# Refining a minibinder against a BON domain-containing protein

The starting design is an 88-residue minibinder that rests its strands, loops and first helix against a largely helical patch of its target, a BON domain-containing protein from Planctomycetia.

Target sequence: MNHDSNQFDTTHSLDESSNSSNCCLATIARQRLHSSGYALLKLVQCEQKNGVIVIRGTVSSYFLKQIAQEQLRSIQGMTHIVNELVVQKEL

Starting design: QSSSIRQYRLWILNDDDPVLKRAYEEIVRRLRAIPGVTVRERENPEYLELEARFRSDSDGLANRIKAAARAVVDDDGDPLFVAVRPLQ

Co-folded model of the target and the binder:
Amino acid sequence: MNHDSNQFDTTHSLDESSNSSNCCLATIARQRLHSSGYALLKLVQCEQKNGVIVIRGTVSSYFLKQIAQEQLRSIQGMTHIVNELVVQKEL
Amino acid sequence: QSSSIRQYRLWILNDDDPVLKRAYEEIVRRLRAIPGVTVRERENPEYLELEARFRSDSDGLANRIKAAARAVVDDDGDPLFVAVRPLQ
């Protein structure tokens, strides 16, 4: 499958008003990390606070910590990324 | 006199982690030691960025820039740098 059409991209998800902006940016961030080709990045937790994307979790290298943020570099509507990934080489 | 200018962009996380800060300072030092390469530092909230500019074609300057970036490692000797990309 070469498209995200399997996801229910309906306009009715807009009814979640308490988390609507959190739902948009964090979902996009998670999808990008999921599509990155790095298995550990699929485990990264994505949150949104006031237009800021926060990523958390554990990765096995500084390279992966940096790659995770690079995947999110140009998300429209985001002000900046807070990278709270912890590097733990003994995973 | 119209030899083209080439440049590479290098970047590392703009993060308070002392490993990443030491790595940034080391790559700046190594790049500035390469004769014929001009280094400009740029900062944004997410990345510490470097532009390494040089006139084409000393064959080896692109390779020396890449080698300098690859020489920068963490305290365990593992590779650290995120990206080295040519700019137009």

Binder Trp11, Leu13 and Tyr47 lie along the target's stretch from Lys65 to Arg73. Binder Asp17, Val19, Leu20 and Leu80 gather around target Tyr62, while binder Asp74, Asp76 and Asp78 form salt bridges with target Lys89. All structures and binding changes here are computed, not measured.

## Trial 1: N14K

Problem: Binder loop residue Asn14 has no lasting target contact. What does N14K do to target engagement?

Solution: Much weaker engagement is predicted, and the binder cannot be reliably placed. Asparagine may help shape this loop in a way lysine cannot.

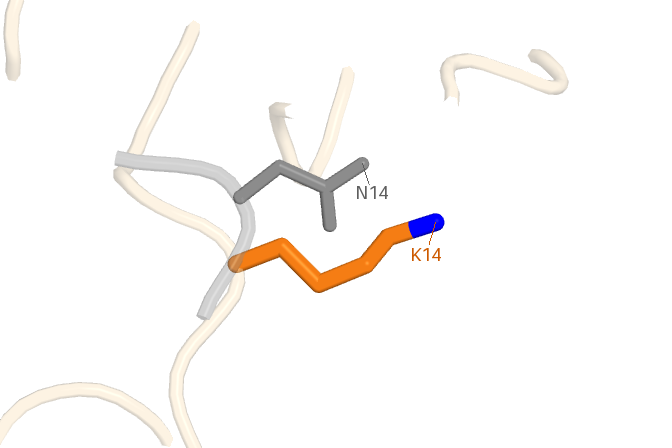
N14K, old side chain gray and new orange, with no target residue (blue elsewhere) near enough to draw. Only one of the repeated predictions is pictured each time, with dashes for its possible hydrogen bonds; some don't hold up in repeat predictions, and the text doesn't count them.

## Trial 2: E46M/D74Q

Problem: In the binder's loops, Glu46 touches target His80 and hydrogen-bonds to target Ile81's backbone, while Asp74 pairs with target Lys89. Is E46M/D74Q worth making?

Solution: Probably not; binding is predicted to fall. Met46 touches target His80 and Ile81 and makes a backbone hydrogen bond with target Gln69. However, binder positions 74 and 76 both lose their salt bridges, which may outweigh this.

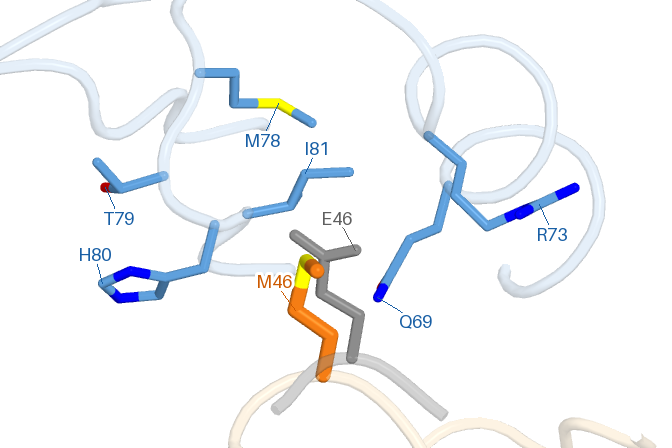
E46M beside target Gln69, His80 and Ile81.

## Trial 3: E49Y/L80T

Problem: Binder Glu49, on strand 3, grazes target Arg73, and binder loop residue Leu80 rests against target Tyr62. Does binding rise after E49Y/L80T?

Solution: No, predicted binding falls. Tyr49 holds no contact, and Thr80 trades the Tyr62 packing for a backbone hydrogen bond with target Gln66. A polar side chain may suit that ring less well, though neither swap is tested alone.

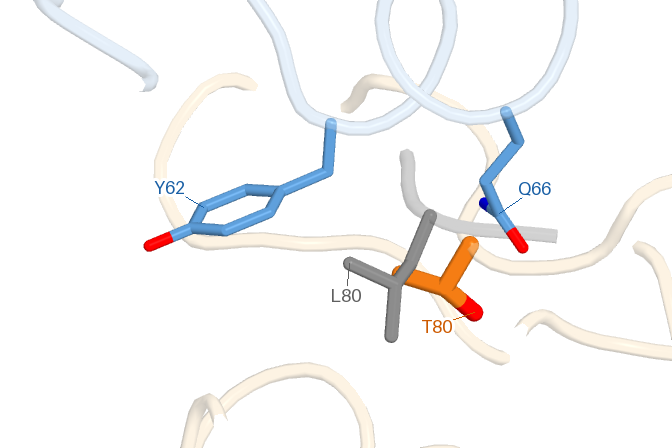
L80T with target Tyr62 and Gln66.

## Trial 4: A68V

Problem: Binder Ala68, in helix 2, makes no persistent target contact. Would A68V be a gain or a loss for binding?

Solution: A predicted gain, making this the current lead. Val68 also stays off the target, so contacts offer no explanation. The larger side chain may improve the binder's internal packing.

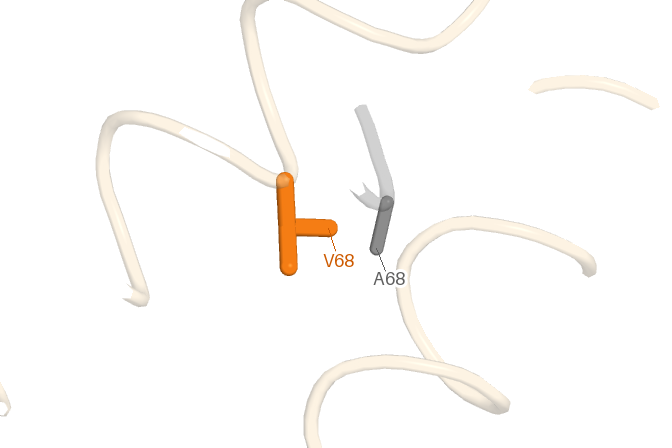
A68V, with no target residue close enough to show.

## Trial 5: A83P

Problem: Binder loop residue Ala83 brushes target Glu70. How does A83P affect engagement?

Solution: Stronger engagement is predicted, and the swap joins the current lead. Pro83 still only brushes Glu70, while binder Asp74 gains contact with target Tyr62. Proline restricts the backbone and may steady the loop in a useful shape.

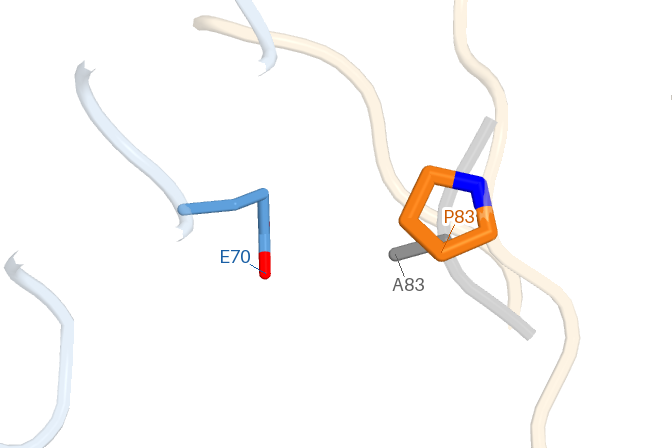
A83P near target Glu70.

## Trial 6: L13V/F81L

Problem: Binder Leu13, on strand 1, touches target Lys65 and Gln69. Binder loop residue Phe81 now covers target Phe63, Gln66, Ile67 and Glu70, with a backbone hydrogen bond to Gln66. Is L13V/F81L worthwhile?

Solution: Not for binding; little change is expected, so the current lead stays. Val13 touches target Gln66 and Gln69, and Leu81 keeps phenylalanine's partners. Smaller hydrophobic residues seem tolerated as a pair.

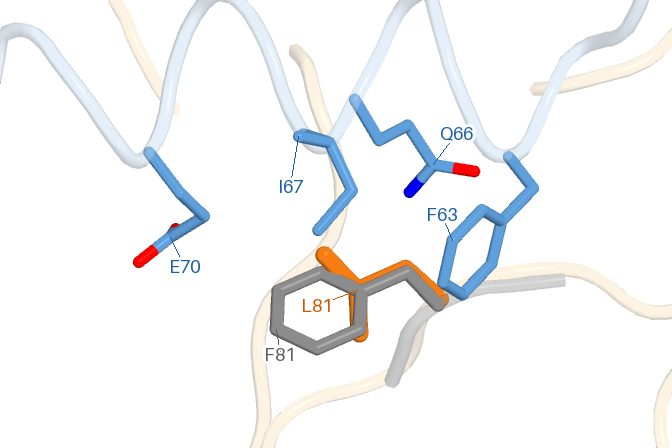
F81L against target Phe63, Gln66, Ile67 and Glu70.

## Trial 7: I12G

Problem: Binder Ile12, on strand 1, only skims target Gln66. Does I12G raise binding?

Solution: No, predicted binding falls sharply, and no dependable bound arrangement emerges. Glycine removes the side chain and loosens the backbone, probably unsettling the strand that carries binder Trp11 and Leu13.

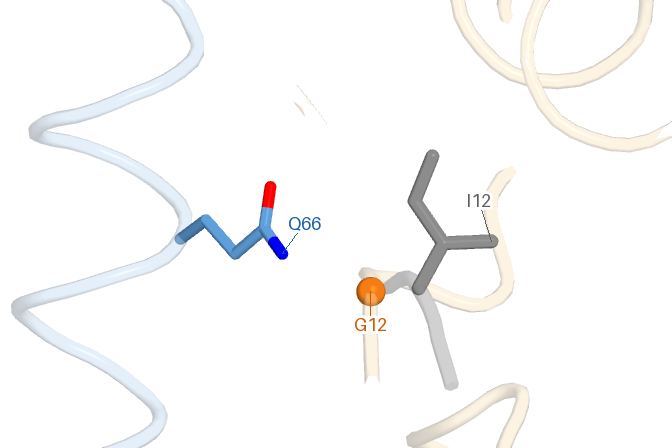
I12G near target Gln66.

## Trial 8: I12L

Problem: At the same binder position, with its faint touch on target Gln66, would I12L be a gain or a loss?

Solution: Neither is predicted, and the current lead stands. Leu12 skims Gln66 just as lightly. This position appears to need hydrophobic bulk more than one exact shape.

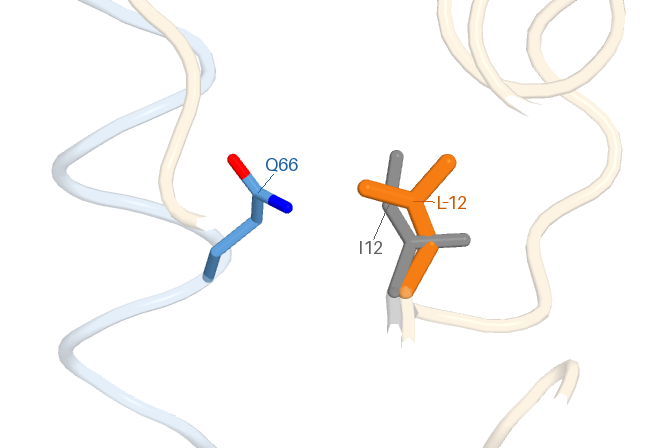
I12L near target Gln66.

## Trial 9: R55P/L80V

Problem: Binder Arg55, on strand 3, has no regular target partner, and binder Leu80 leans on target Tyr62. What follows for engagement from R55P/L80V?

Solution: Stronger engagement is predicted, and both swaps enter the current lead. Pro55 stays off the target, while Val80 keeps the Tyr62 contact that similarly shaped but polar threonine loses. Binder Trp11 gains packing against target Gln66 and Gln69, plus a backbone hydrogen bond to Gln66. This closer fit may explain the gain, but neither swap can be credited alone.

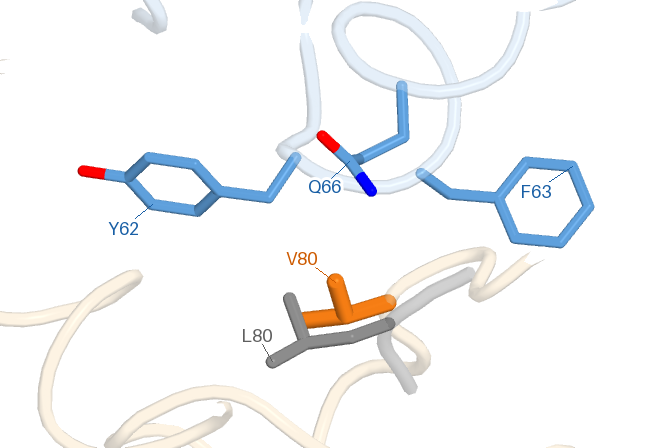
L80V with target Tyr62, Phe63 and Gln66.

## Trial 10: D76P

Problem: Binder loop residue Asp76 forms a salt bridge with target Lys89. Is D76P worth making?

Solution: Probably not; binding is predicted to fall steeply. Pro76 has no stable partner, and binder Trp11 loses its packing against target Gln66 and Gln69. Proline removes the charge and may also distort the loop.

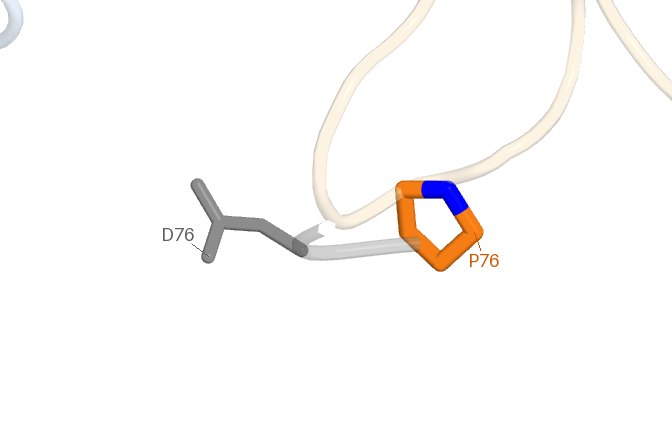
D76P, with the old binder overlaid on the new pose and no target residue near enough to draw.

## Trial 11: L13F/F81E

Problem: Binder Leu13 now touches target Lys65, Gln69 and Asn83, and binder Phe81 covers target Phe63, Gln66, Ile67 and Glu70. Both make backbone hydrogen bonds with Gln66. Does binding rise after L13F/F81E?

Solution: No, a large fall is predicted. Phe13 touches target Gln66, Gln69 and Asn83, but Glu81 keeps only target Phe63. Charge probably suits that partly hydrophobic patch poorly, though this trial cannot separate the swaps.

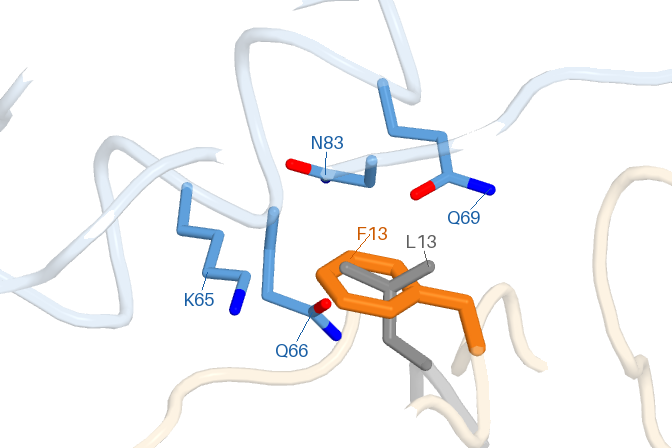
L13F among target Lys65, Gln66, Gln69 and Asn83.

## Trial 12: D76Y

Problem: Binder Asp76 pairs with target Lys89. Would D76Y be a gain or a loss?

Solution: A large predicted loss. Tyr76 lies against Lys89 without a salt bridge, and binder Trp11 again sheds packing. Since proline also fares badly, the negative charge is probably what matters.

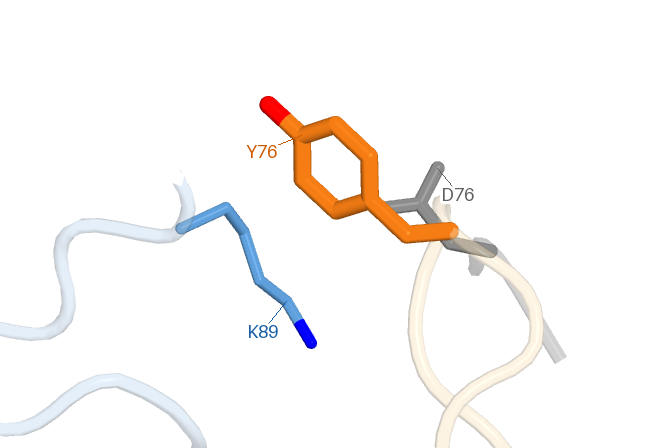
D76Y beside target Lys89.

## Trial 13: L20I

Problem: Binder Leu20, in helix 1, presses against target Tyr62. What does L20I mean for engagement?

Solution: Much weaker engagement is predicted. Ile20 still touches Tyr62, but binder Trp11 loses packing with target Gln66 and Gln69, as does binder Leu13 with target Asn83. Branching nearer the backbone may shift how the binder sits.

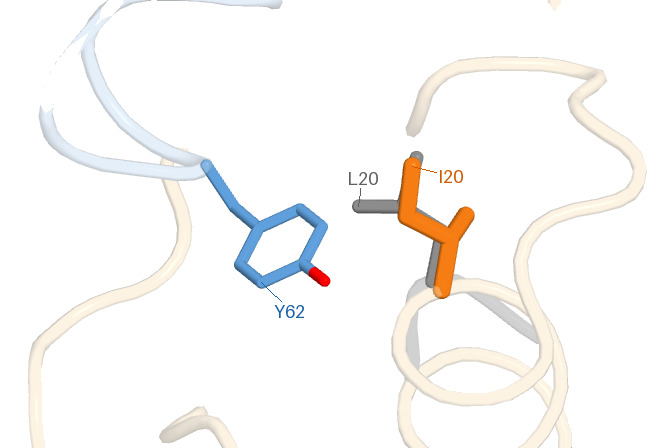
L20I against target Tyr62.

## Trial 14: Y47E

Problem: Binder Tyr47, on strand 3, touches and hydrogen-bonds to target Gln69 and Arg73. Is Y47E worth it?

Solution: Not for binding, which is expected to stay about level; the current lead remains. Glu47 forms a salt bridge with Arg73, plausibly offsetting the lost tyrosine contacts.

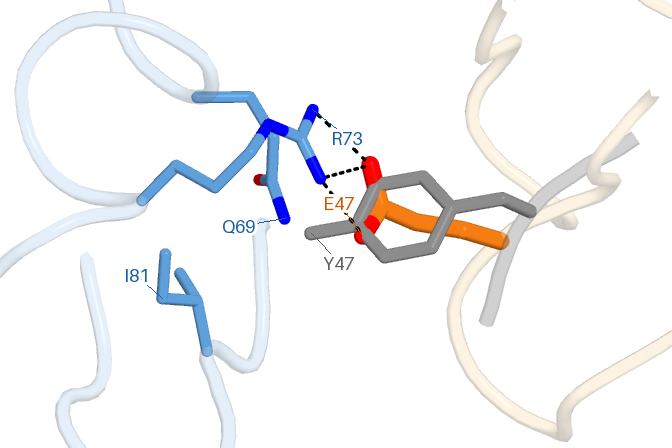
Y47E with target Gln69, Arg73 and Ile81.

## Trial 15: F81E

Problem: Binder Phe81 spans target Phe63, Gln66, Ile67 and Glu70. Does binding rise after F81E alone?

Solution: No, predicted binding drops heavily. Glu81 retains only Phe63, and binder Trp11 loses its contacts with target Gln66 and Gln69. Lost hydrophobic cover is a likely cause. This swap could account for trial 11, leaving the effect of L13F unknown.

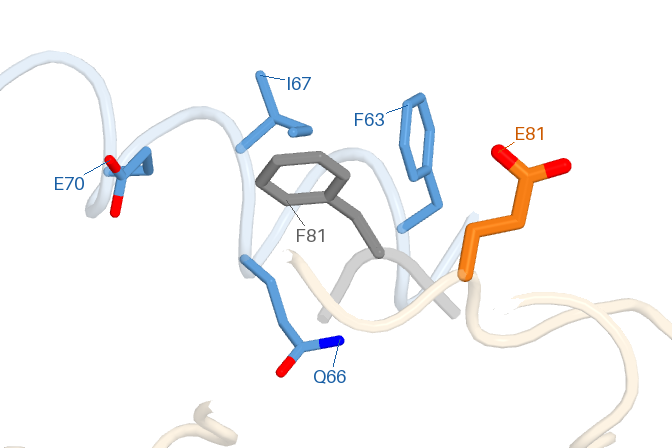
F81E with target Phe63, Gln66, Ile67 and Glu70.

## Trial 16: F81R

Problem: With binder Phe81 covering that same patch, would F81R be a gain or a loss?

Solution: A large predicted loss. Arg81 keeps target Phe63, Gln66 and Ile67 but not Glu70, and binder Trp11 again loses contacts. Either charge appears a poor substitute for a hydrophobic side chain.

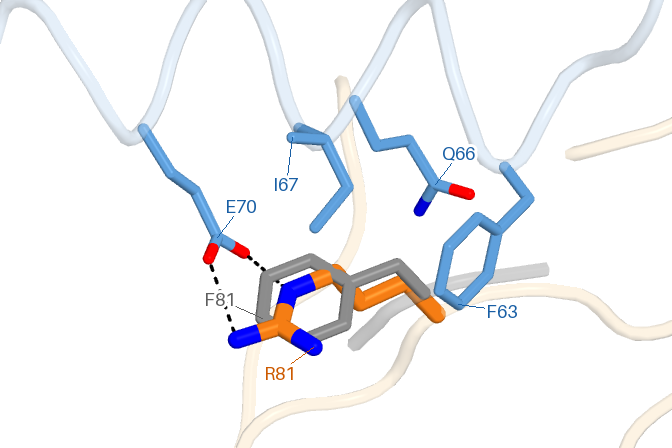
F81R with target Phe63, Gln66, Ile67 and Glu70.

## What this target wants

The best design comes from trial 9, carries R55P/A68V/L80V/A83P, and is predicted to bind far better than the start, with a confidently modelled interface.

Final design: QSSSIRQYRLWILNDDDPVLKRAYEEIVRRLRAIPGVTVRERENPEYLELEARFPSDSDGLANRIKAVARAVVDDDGDPVFVPVRPLQ

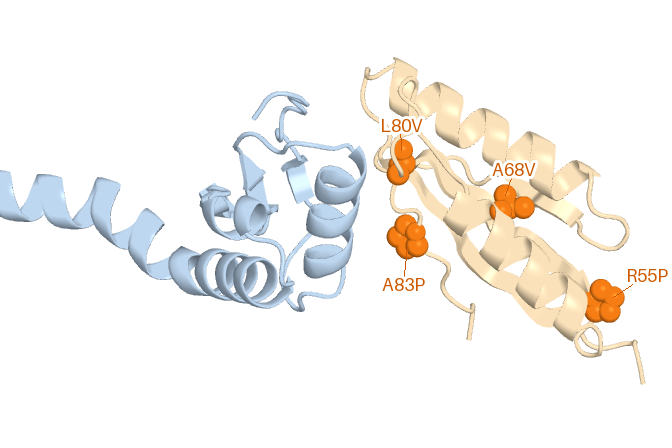
The final complex, target pale blue and binder pale orange, with side chains changed from the start as orange spheres.

The predictions favor hydrophobic cover along the target's helical face. Binder position 81 suits phenylalanine, or perhaps leucine, over target Phe63 and Ile67. Binder Trp11 and Leu13 extend that cover; Trp11 is never swapped, but its packing against target Gln66 disappears in many large losses. Around target Tyr62, the favored binder residues are leucine at 20 and a nonpolar side chain such as valine at 80.

Polar partners complete the modelled interface. Binder Asp74, Asp76 and Asp78 face target Lys89, with the clearest evidence for Asp76, and binder position 47 accepts tyrosine or glutamate opposite target Arg73. Binder Val68 and Pro83 are favored despite little or no target contact, possibly because they support the fold.

In the binder, the predictions argue against charge at 81, loss of the acid at 76, isoleucine at 20, glycine at 12 and lysine at 14.